Biochemist: What are we starting from? The target is an ArsR family transcriptional regulator from Acetobacteraceae: MSSAVRRALLEDRRWFVLDAIAQMADRRLNADIILMILRNMGRPAGVDDIREDLEHLEREGCVTLERMNVSPGRSLWVATLTAEGLQVRDNTREVPGVALRRPL

The binder is a nanobody, numbered sequentially along its chain: QLQLQESGPGLVKPSETLSLTCTVSGGSVSSRFSSWGWIRQPPGKGLEWIGDIFYNGFTIYNPSLENRVTISVDTSKNQFSLKLSSVTAADTAVYYCARWRFTDSGVFLDYVRGQGTLVTVSS

The two are predicted to dock like this:
């Protein structure tokens, strides 16, 4: 698989991460549910992939992250969409590493 | 009042499959916005999350174990199970089943854990 195709698939996945969060009434969603949504769309992804995407989106100002210990030995990441992140999802703002997509 | 009870063999041979069942009472494995899963604690070590199965059947596994783990639900018996393949001595631990509750947006509320059952991997 070429690096251009891999980059395009990565950038596309990150847009769908934003889209999943944006669909929530409070624009807040945990990483495990984000992973479930992506896999239900037929996108292969693991826990580490989603965490890497969320860290990238946090660095670009698209989300804020809470990293919570929900039980001994288990961590849960909860993402909240920022105004900038909504603009990126809606294609009115562009950031590196996130695809420009039309809402479906 | 929700109760979780682990059951299964306490001794497993190396290279074989560890198999445990959690019986749920005082609640349903099909309860919405819940996930059901397993945590373990090797002797002298901290607790390690193994994985969850969600109310809609979706599974999430610890990346370090995911190629060896299967979690499944039997709704007719109100049970869920763990299978861990190709075990070694490093898999010796106290195994706990657990239930996590979330809001519909995935915000964590609380969890409940069983008493635990020791599984020893030994020749």
């Amino acid at each position: 698989m070429s690096s251009a195709v891999r980059r395009a698939l990565l950038e596309d996945r990150r847009w769908f991460v934003l889209d999943a969060i944006a669909q929530m009434a409070d624009r807040r969603l945990n990483a495990d549910i984000i992973l479930m949504i992506l896999r239900n769309m037929g996108r292969p992804a693991g826990v580490d992939d989603i965490r890497e995407d969320l860290e990238h989106l946090e660095r670009e100002g698209c989300v804020t992250l809470e990293r919570m210990n929900v039980s001994p030995g288990r961590s849960l990441w909860v993402a909240t969409l920022t105004a900038e992140g909504l603009q990126v999802r809606d294609n009115t703002r562009e950031v590196p590493g996130v695809a420009l997509r039309r809402p479906l | 009042q929700l109760q979780l009870q682990e059951s299964g063999p306490g001794l497993v041979k190396p290279s074989e499959t560890l198999s445990l069942t959690c019986t749920v009472s005082g609640g349903s494995v099909s309860s919405r916005f819940s996930s059901w899963g397993w945590i373990r604690q090797p002797p002298g070590k901290g607790l390690e999350w193994i994985g969850d199965i969600f109310y809609n059947g979706f599974t999430i596994y610890n990346p370090s174990l995911e190629n060896r783990v299967t979690i499944s639900v039997d709704t007719s018996k109100n049970q869920f199970s763990l299978k861990l393949s190709s075990v070694t001595a490093a898999d010796t631990a106290v195994y706990y089943c657990a239930r996590w509750r979330f809001t519909d947006s995935g915000v964590f509320l609380d969890y409940v854990r069983g008493q635990g059952t020791l599984v020893t991997v030994s020749s």

Structural biologist: Its CDR2 loop lies against the target's helical D32, L35, M36 and R39, while CDR3 meets strand residues N30, V70 and S71. Binder D52 forms a salt bridge with target R74. All structures and outcomes here are computed, not measured.

Biochemist: Binder F54, in CDR2, rests against target M36. After F54Y, is binding more or less avid?

Structural biologist: More avid, by prediction, so this becomes the working design. Tyrosine keeps that contact and hydrogen-bonds to target D32, whose carboxylate probably suits the added hydroxyl.

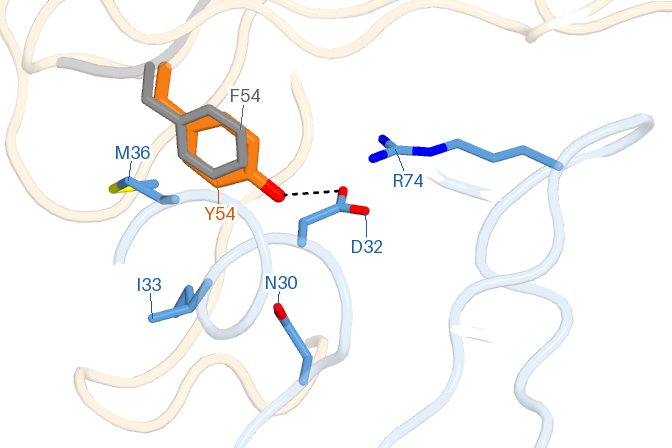
F54Y near target D32, M36 and R74, with the old side chain gray, the new orange and target residues blue. In every panel, a dashed line is a polar contact in that particular model; the description keeps to bonds found in a majority of the models.

Biochemist: In CDR3, D104 grazes target M24 and I33, and F108 covers target M68 and V70. How would you characterise D104K+F108P?

Structural biologist: Improved predicted binding, and both swaps stay. K104 remains peripheral, while proline also reaches target L76. It may stiffen the loop, but neither swap can be credited alone.

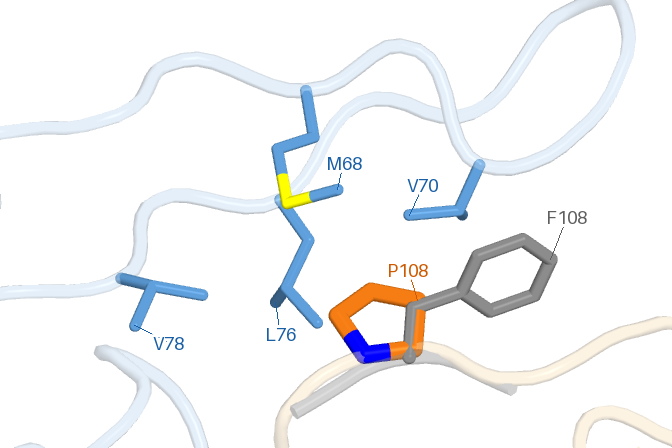
F108P beside target M68, V70 and L76.

Biochemist: F102, also in CDR3, shares target L76 with P108. Where does F102Y+P108I rank?

Structural biologist: Below the working design in predicted binding. Y102 has no steady partner and I108 misses target M68, so thinner packing may be responsible.

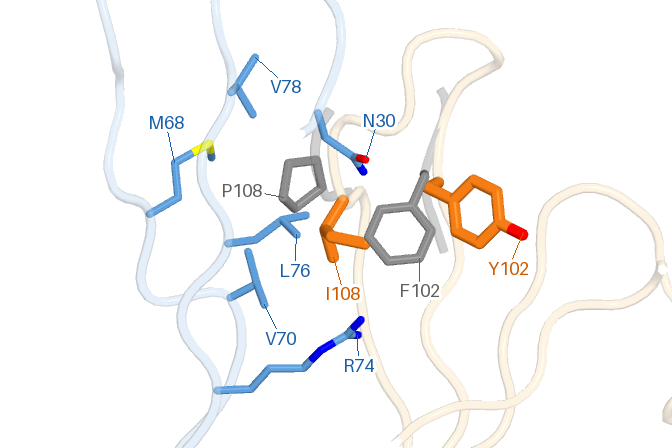
F102Y+P108I near target M68, V70 and L76.

Biochemist: The backbone of G106, in CDR3, hydrogen-bonds to target N30. Will G106I engage more strongly?

Structural biologist: No, far less strongly, as modelled. Isoleucine keeps the bond and touches target N30 and I33, but binder S105 loses its backbone pairing with N30. A side chain here may distort the loop.

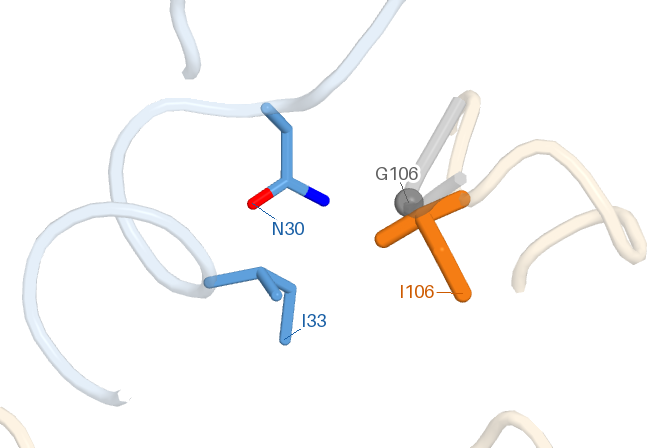
G106I beside target N30 and I33.

Biochemist: Y111, in CDR3, lies against target S71 and P72. Does Y111L bind more or less avidly?

Structural biologist: Less avidly, the prediction suggests. Leucine finds no lasting contact, probably lacking the ring's reach, and CDR2 loses its hold on target R39.

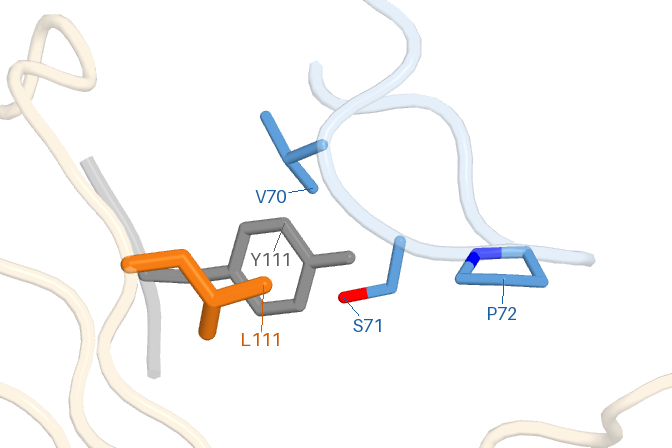
Y111L near target S71 and P72.

Biochemist: N56, in CDR2, brushes target M36. W100, in CDR3, touches target R74 and hydrogen-bonds to S71. What comes of N56Q+W100H?

Structural biologist: Improved computed binding, so both join the working design. Q56 settles against target M36, while H100 keeps the hydrogen bond and R74 contact and adds V70. Glutamine's length, the smaller ring, or both could help.

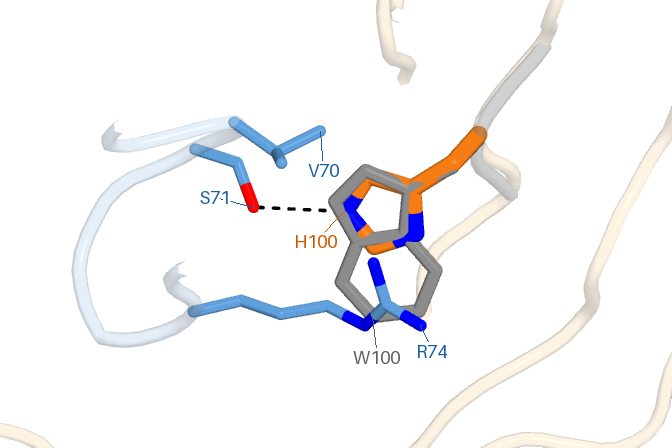
W100H among target V70, S71 and R74.

Biochemist: Binder S105 hydrogen-bonds to target D26, R28 and, like G106, N30. How does S105A+G106V rank?

Structural biologist: Far below the working design, by prediction. Both positions still bond to target N30, but the D26 and R28 bonds go. Given G106I, I suspect the branched valine, though it is not isolated.

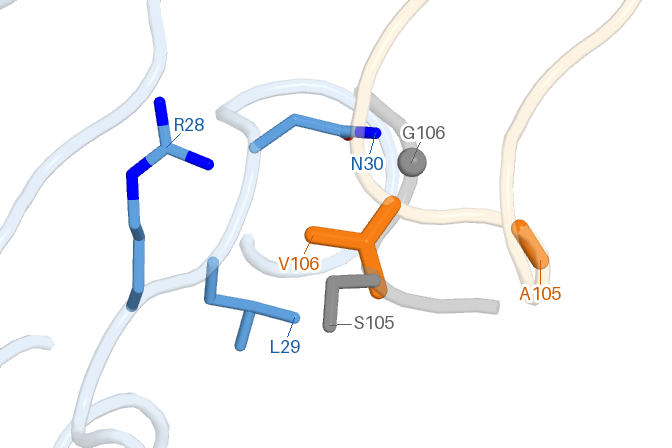
S105A+G106V near target R28, L29 and N30, with the old binder laid onto the new pose.

Biochemist: S35, in CDR1, scarcely reaches target R74. Will S35W strengthen engagement?

Structural biologist: No, predicted binding is much weaker. Tryptophan presses against target D32, and binder Y54 loses its bond and packing there, suggesting competition for space.

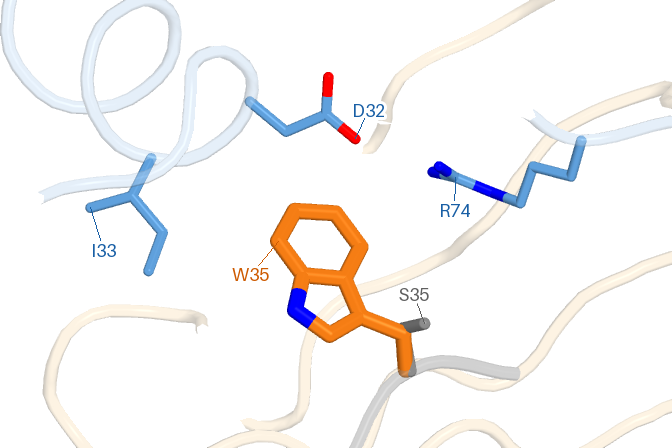
S35W near target D32, I33 and R74.

Biochemist: Y111E replaces the ring on target S71 and P72 with an acid. More avid or less?

Structural biologist: Less, as modelled. Glutamate hydrogen-bonds to target S71 but leaves P72, and that bond apparently cannot replace aromatic packing.

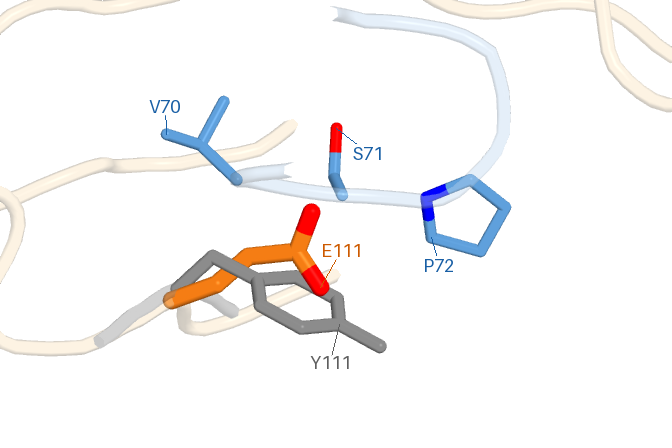
Y111E beside target S71 and P72.

Biochemist: In CDR3, V107 skims target R28 and V78, and P108 now sits on target M68 and V70. Characterise V107N+P108S.

Structural biologist: Greatly impaired predicted binding. N107 bonds to target R28, but S108 loses M68, and binder F102 leaves target L76. The polar pair may suit this hydrophobic patch poorly.

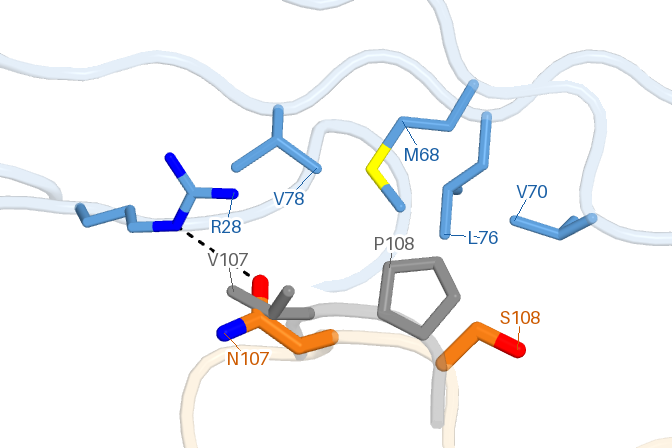
V107N+P108S near target R28, M68, V70 and V78.

Biochemist: Binder H100 contacts target V70, S71 and R74, while V107 hardly touches anything. Where does H100D+V107L stand?

Structural biologist: Far below the working design in the predictions. Yet D100 forms a salt bridge with target R74, and L107 meets target R28 and V78. Losing the ring or burying a charge might outweigh those gains.

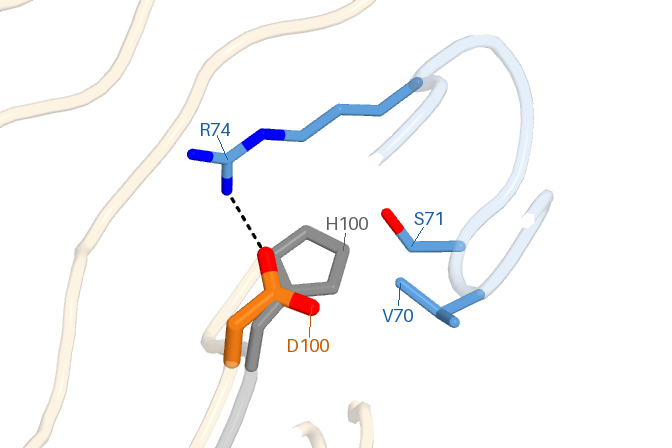
H100D among target V70, S71 and R74.

Biochemist: S105T+Y111I changes the serine bonded to target D26, R28 and N30, and the ring on S71 and P72. Does it engage more strongly?

Structural biologist: No, far less strongly, by prediction. T105 touches target M24 and keeps only the N30 bond, while I111 retains only S71. Ring loss probably contributes, and threonine may too.

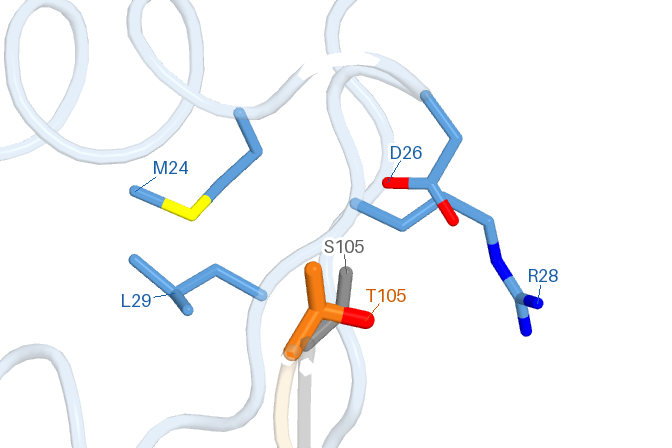
S105T near target M24, D26 and R28.

Biochemist: F58, in CDR2, spans target L35, M36 and R39. Is F58V+S105F, which also replaces that hydrogen-bonding serine, more or less avid?

Structural biologist: Less avid, as computed. V58 keeps only target M36, and F105 merely brushes the surface without hydrogen bonds. It may be too bulky for serine's place.

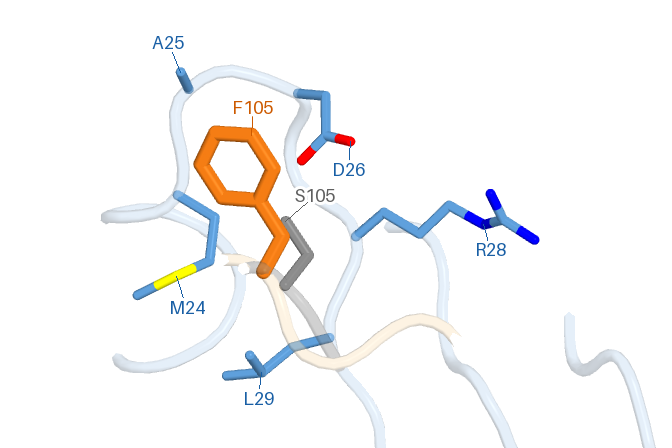
S105F near target M24, D26 and R28.

Biochemist: What about S35T+F58H, changing the serine near target R74 and the same helix-spanning ring?

Structural biologist: Severely impaired binding is predicted. T35 has no stable contact and H58 holds only target M36. The contacts don't explain so large a drop.

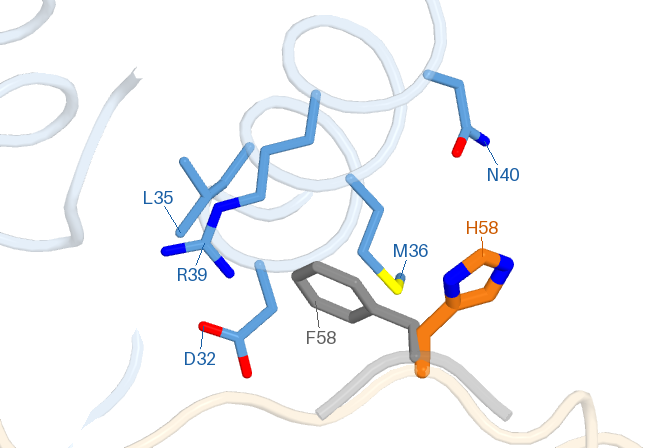
F58H beside target L35, M36 and R39.

Biochemist: Binder Y54 now hydrogen-bonds to target D32 and R74. How does Y54K rank?

Structural biologist: Far below the working design, as predicted. The pose is too uncertain to read contacts from. Lysine might suit target D32, but it lacks the ring and could repel R74.

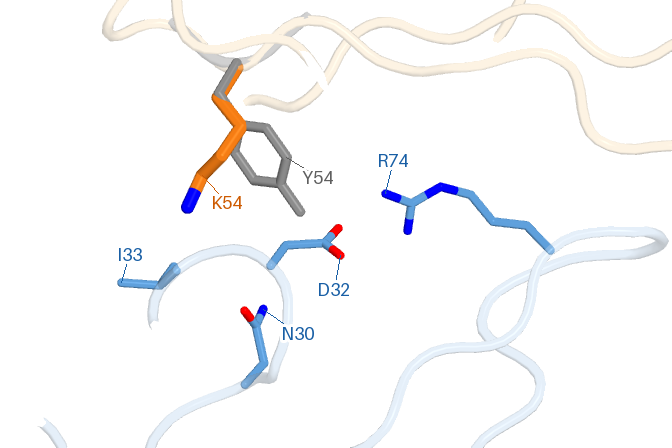
Y54K laid onto the earlier design's pose, near target D32 and R74.

Biochemist: Will F58W+S105Y engage more strongly, enlarging both the ring on the target's helix and the serine at its D26?

Structural biologist: No, weaker binding is expected. W58 touches only target M36, and Y105 trades its hydrogen bonds for packing against M24 and D26. Bulk may again disturb the backbone pairing.

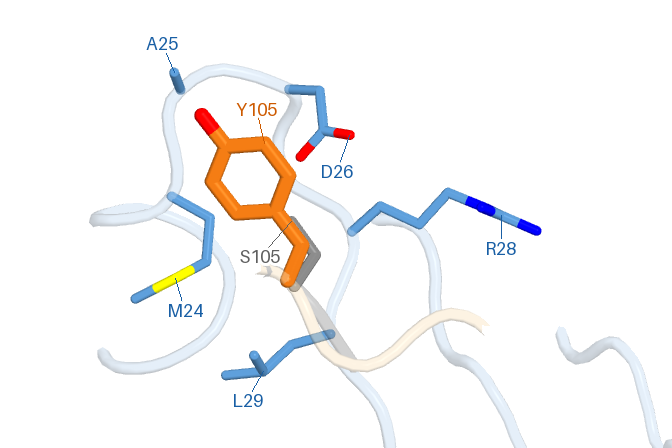
S105Y near target M24, D26 and R28.

Biochemist: With P108I alone, replacing the proline on target M68 and V70, is binding more or less avid?

Structural biologist: Much less avid, in the model. Isoleucine exchanges target M68 for L76, which binder F102 loses. Proline's shape seems to matter beyond its hydrophobicity.

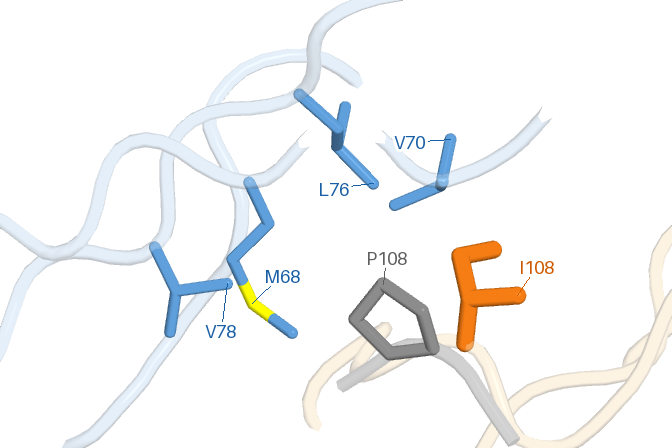
P108I beside target M68, V70 and L76.

Biochemist: Characterise F58E+S105A, which removes the ring on target L35, M36 and R39 and the hydroxyl at target D26.

Structural biologist: Essentially unchanged predicted binding. E58 keeps target M36, and A105 keeps the backbone pairing with N30. Ring and hydroxyl thus look dispensable, though new contacts, including binder P63 on target V47 and D48, may compensate.

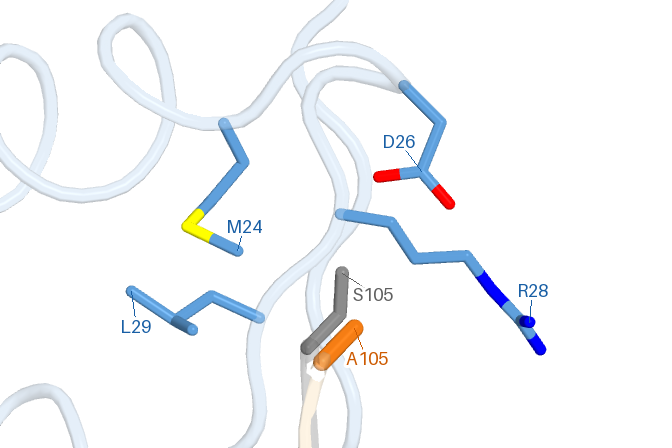
S105A near target M24, D26 and R28.

Biochemist: Binder F102 leans on target L76. Where does F102Y alone rank?

Structural biologist: About level with the working design, by prediction, so F102 stays. Tyrosine keeps that contact, which suggests P108I caused their earlier joint decline.

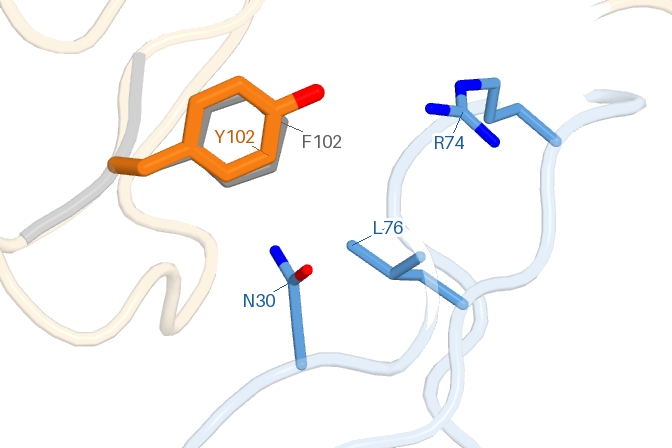
F102Y near target N30, R74 and L76.

Biochemist: Which design is best overall?

Structural biologist: The one carrying F54Y+N56Q+W100H+D104K+F108P, with a confidently modelled interface and far better predicted binding than the start: QLQLQESGPGLVKPSETLSLTCTVSGGSVSSRFSSWGWIRQPPGKGLEWIGDIYYQGFTIYNPSLENRVTISVDTSKNQFSLKLSSVTAADTAVYYCARHRFTKSGVPLDYVRGQGTLVTVSS

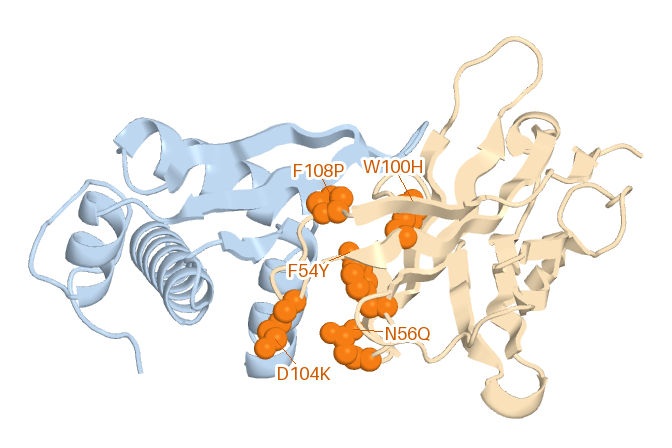
The final complex, target pale blue and binder pale orange, with side chains that differ from the start as orange spheres.

Biochemist: So what does this target want from a binder?

Structural biologist: The predictions favor a tyrosine at binder position 54, bridging target D32 and R74, alongside the salt bridge from binder D52. In CDR3 they favor glycine at 106, proline at 108 against target M68 and V70, and an aromatic ring at 111 over target S71 and P72. Binder H100, Q56 and K104 belong to the preferred combination, though each arrives in a pair.

Binder position 105 seems best kept small, with its backbone paired to target N30. Position 102 accepts phenylalanine or tyrosine, and 58 can lose its ring in at least one pairing. The predictions disfavor bulk at 35, lysine at 54, branched residues at 106 or 108, and extra contacts gained at the expense of the existing fit.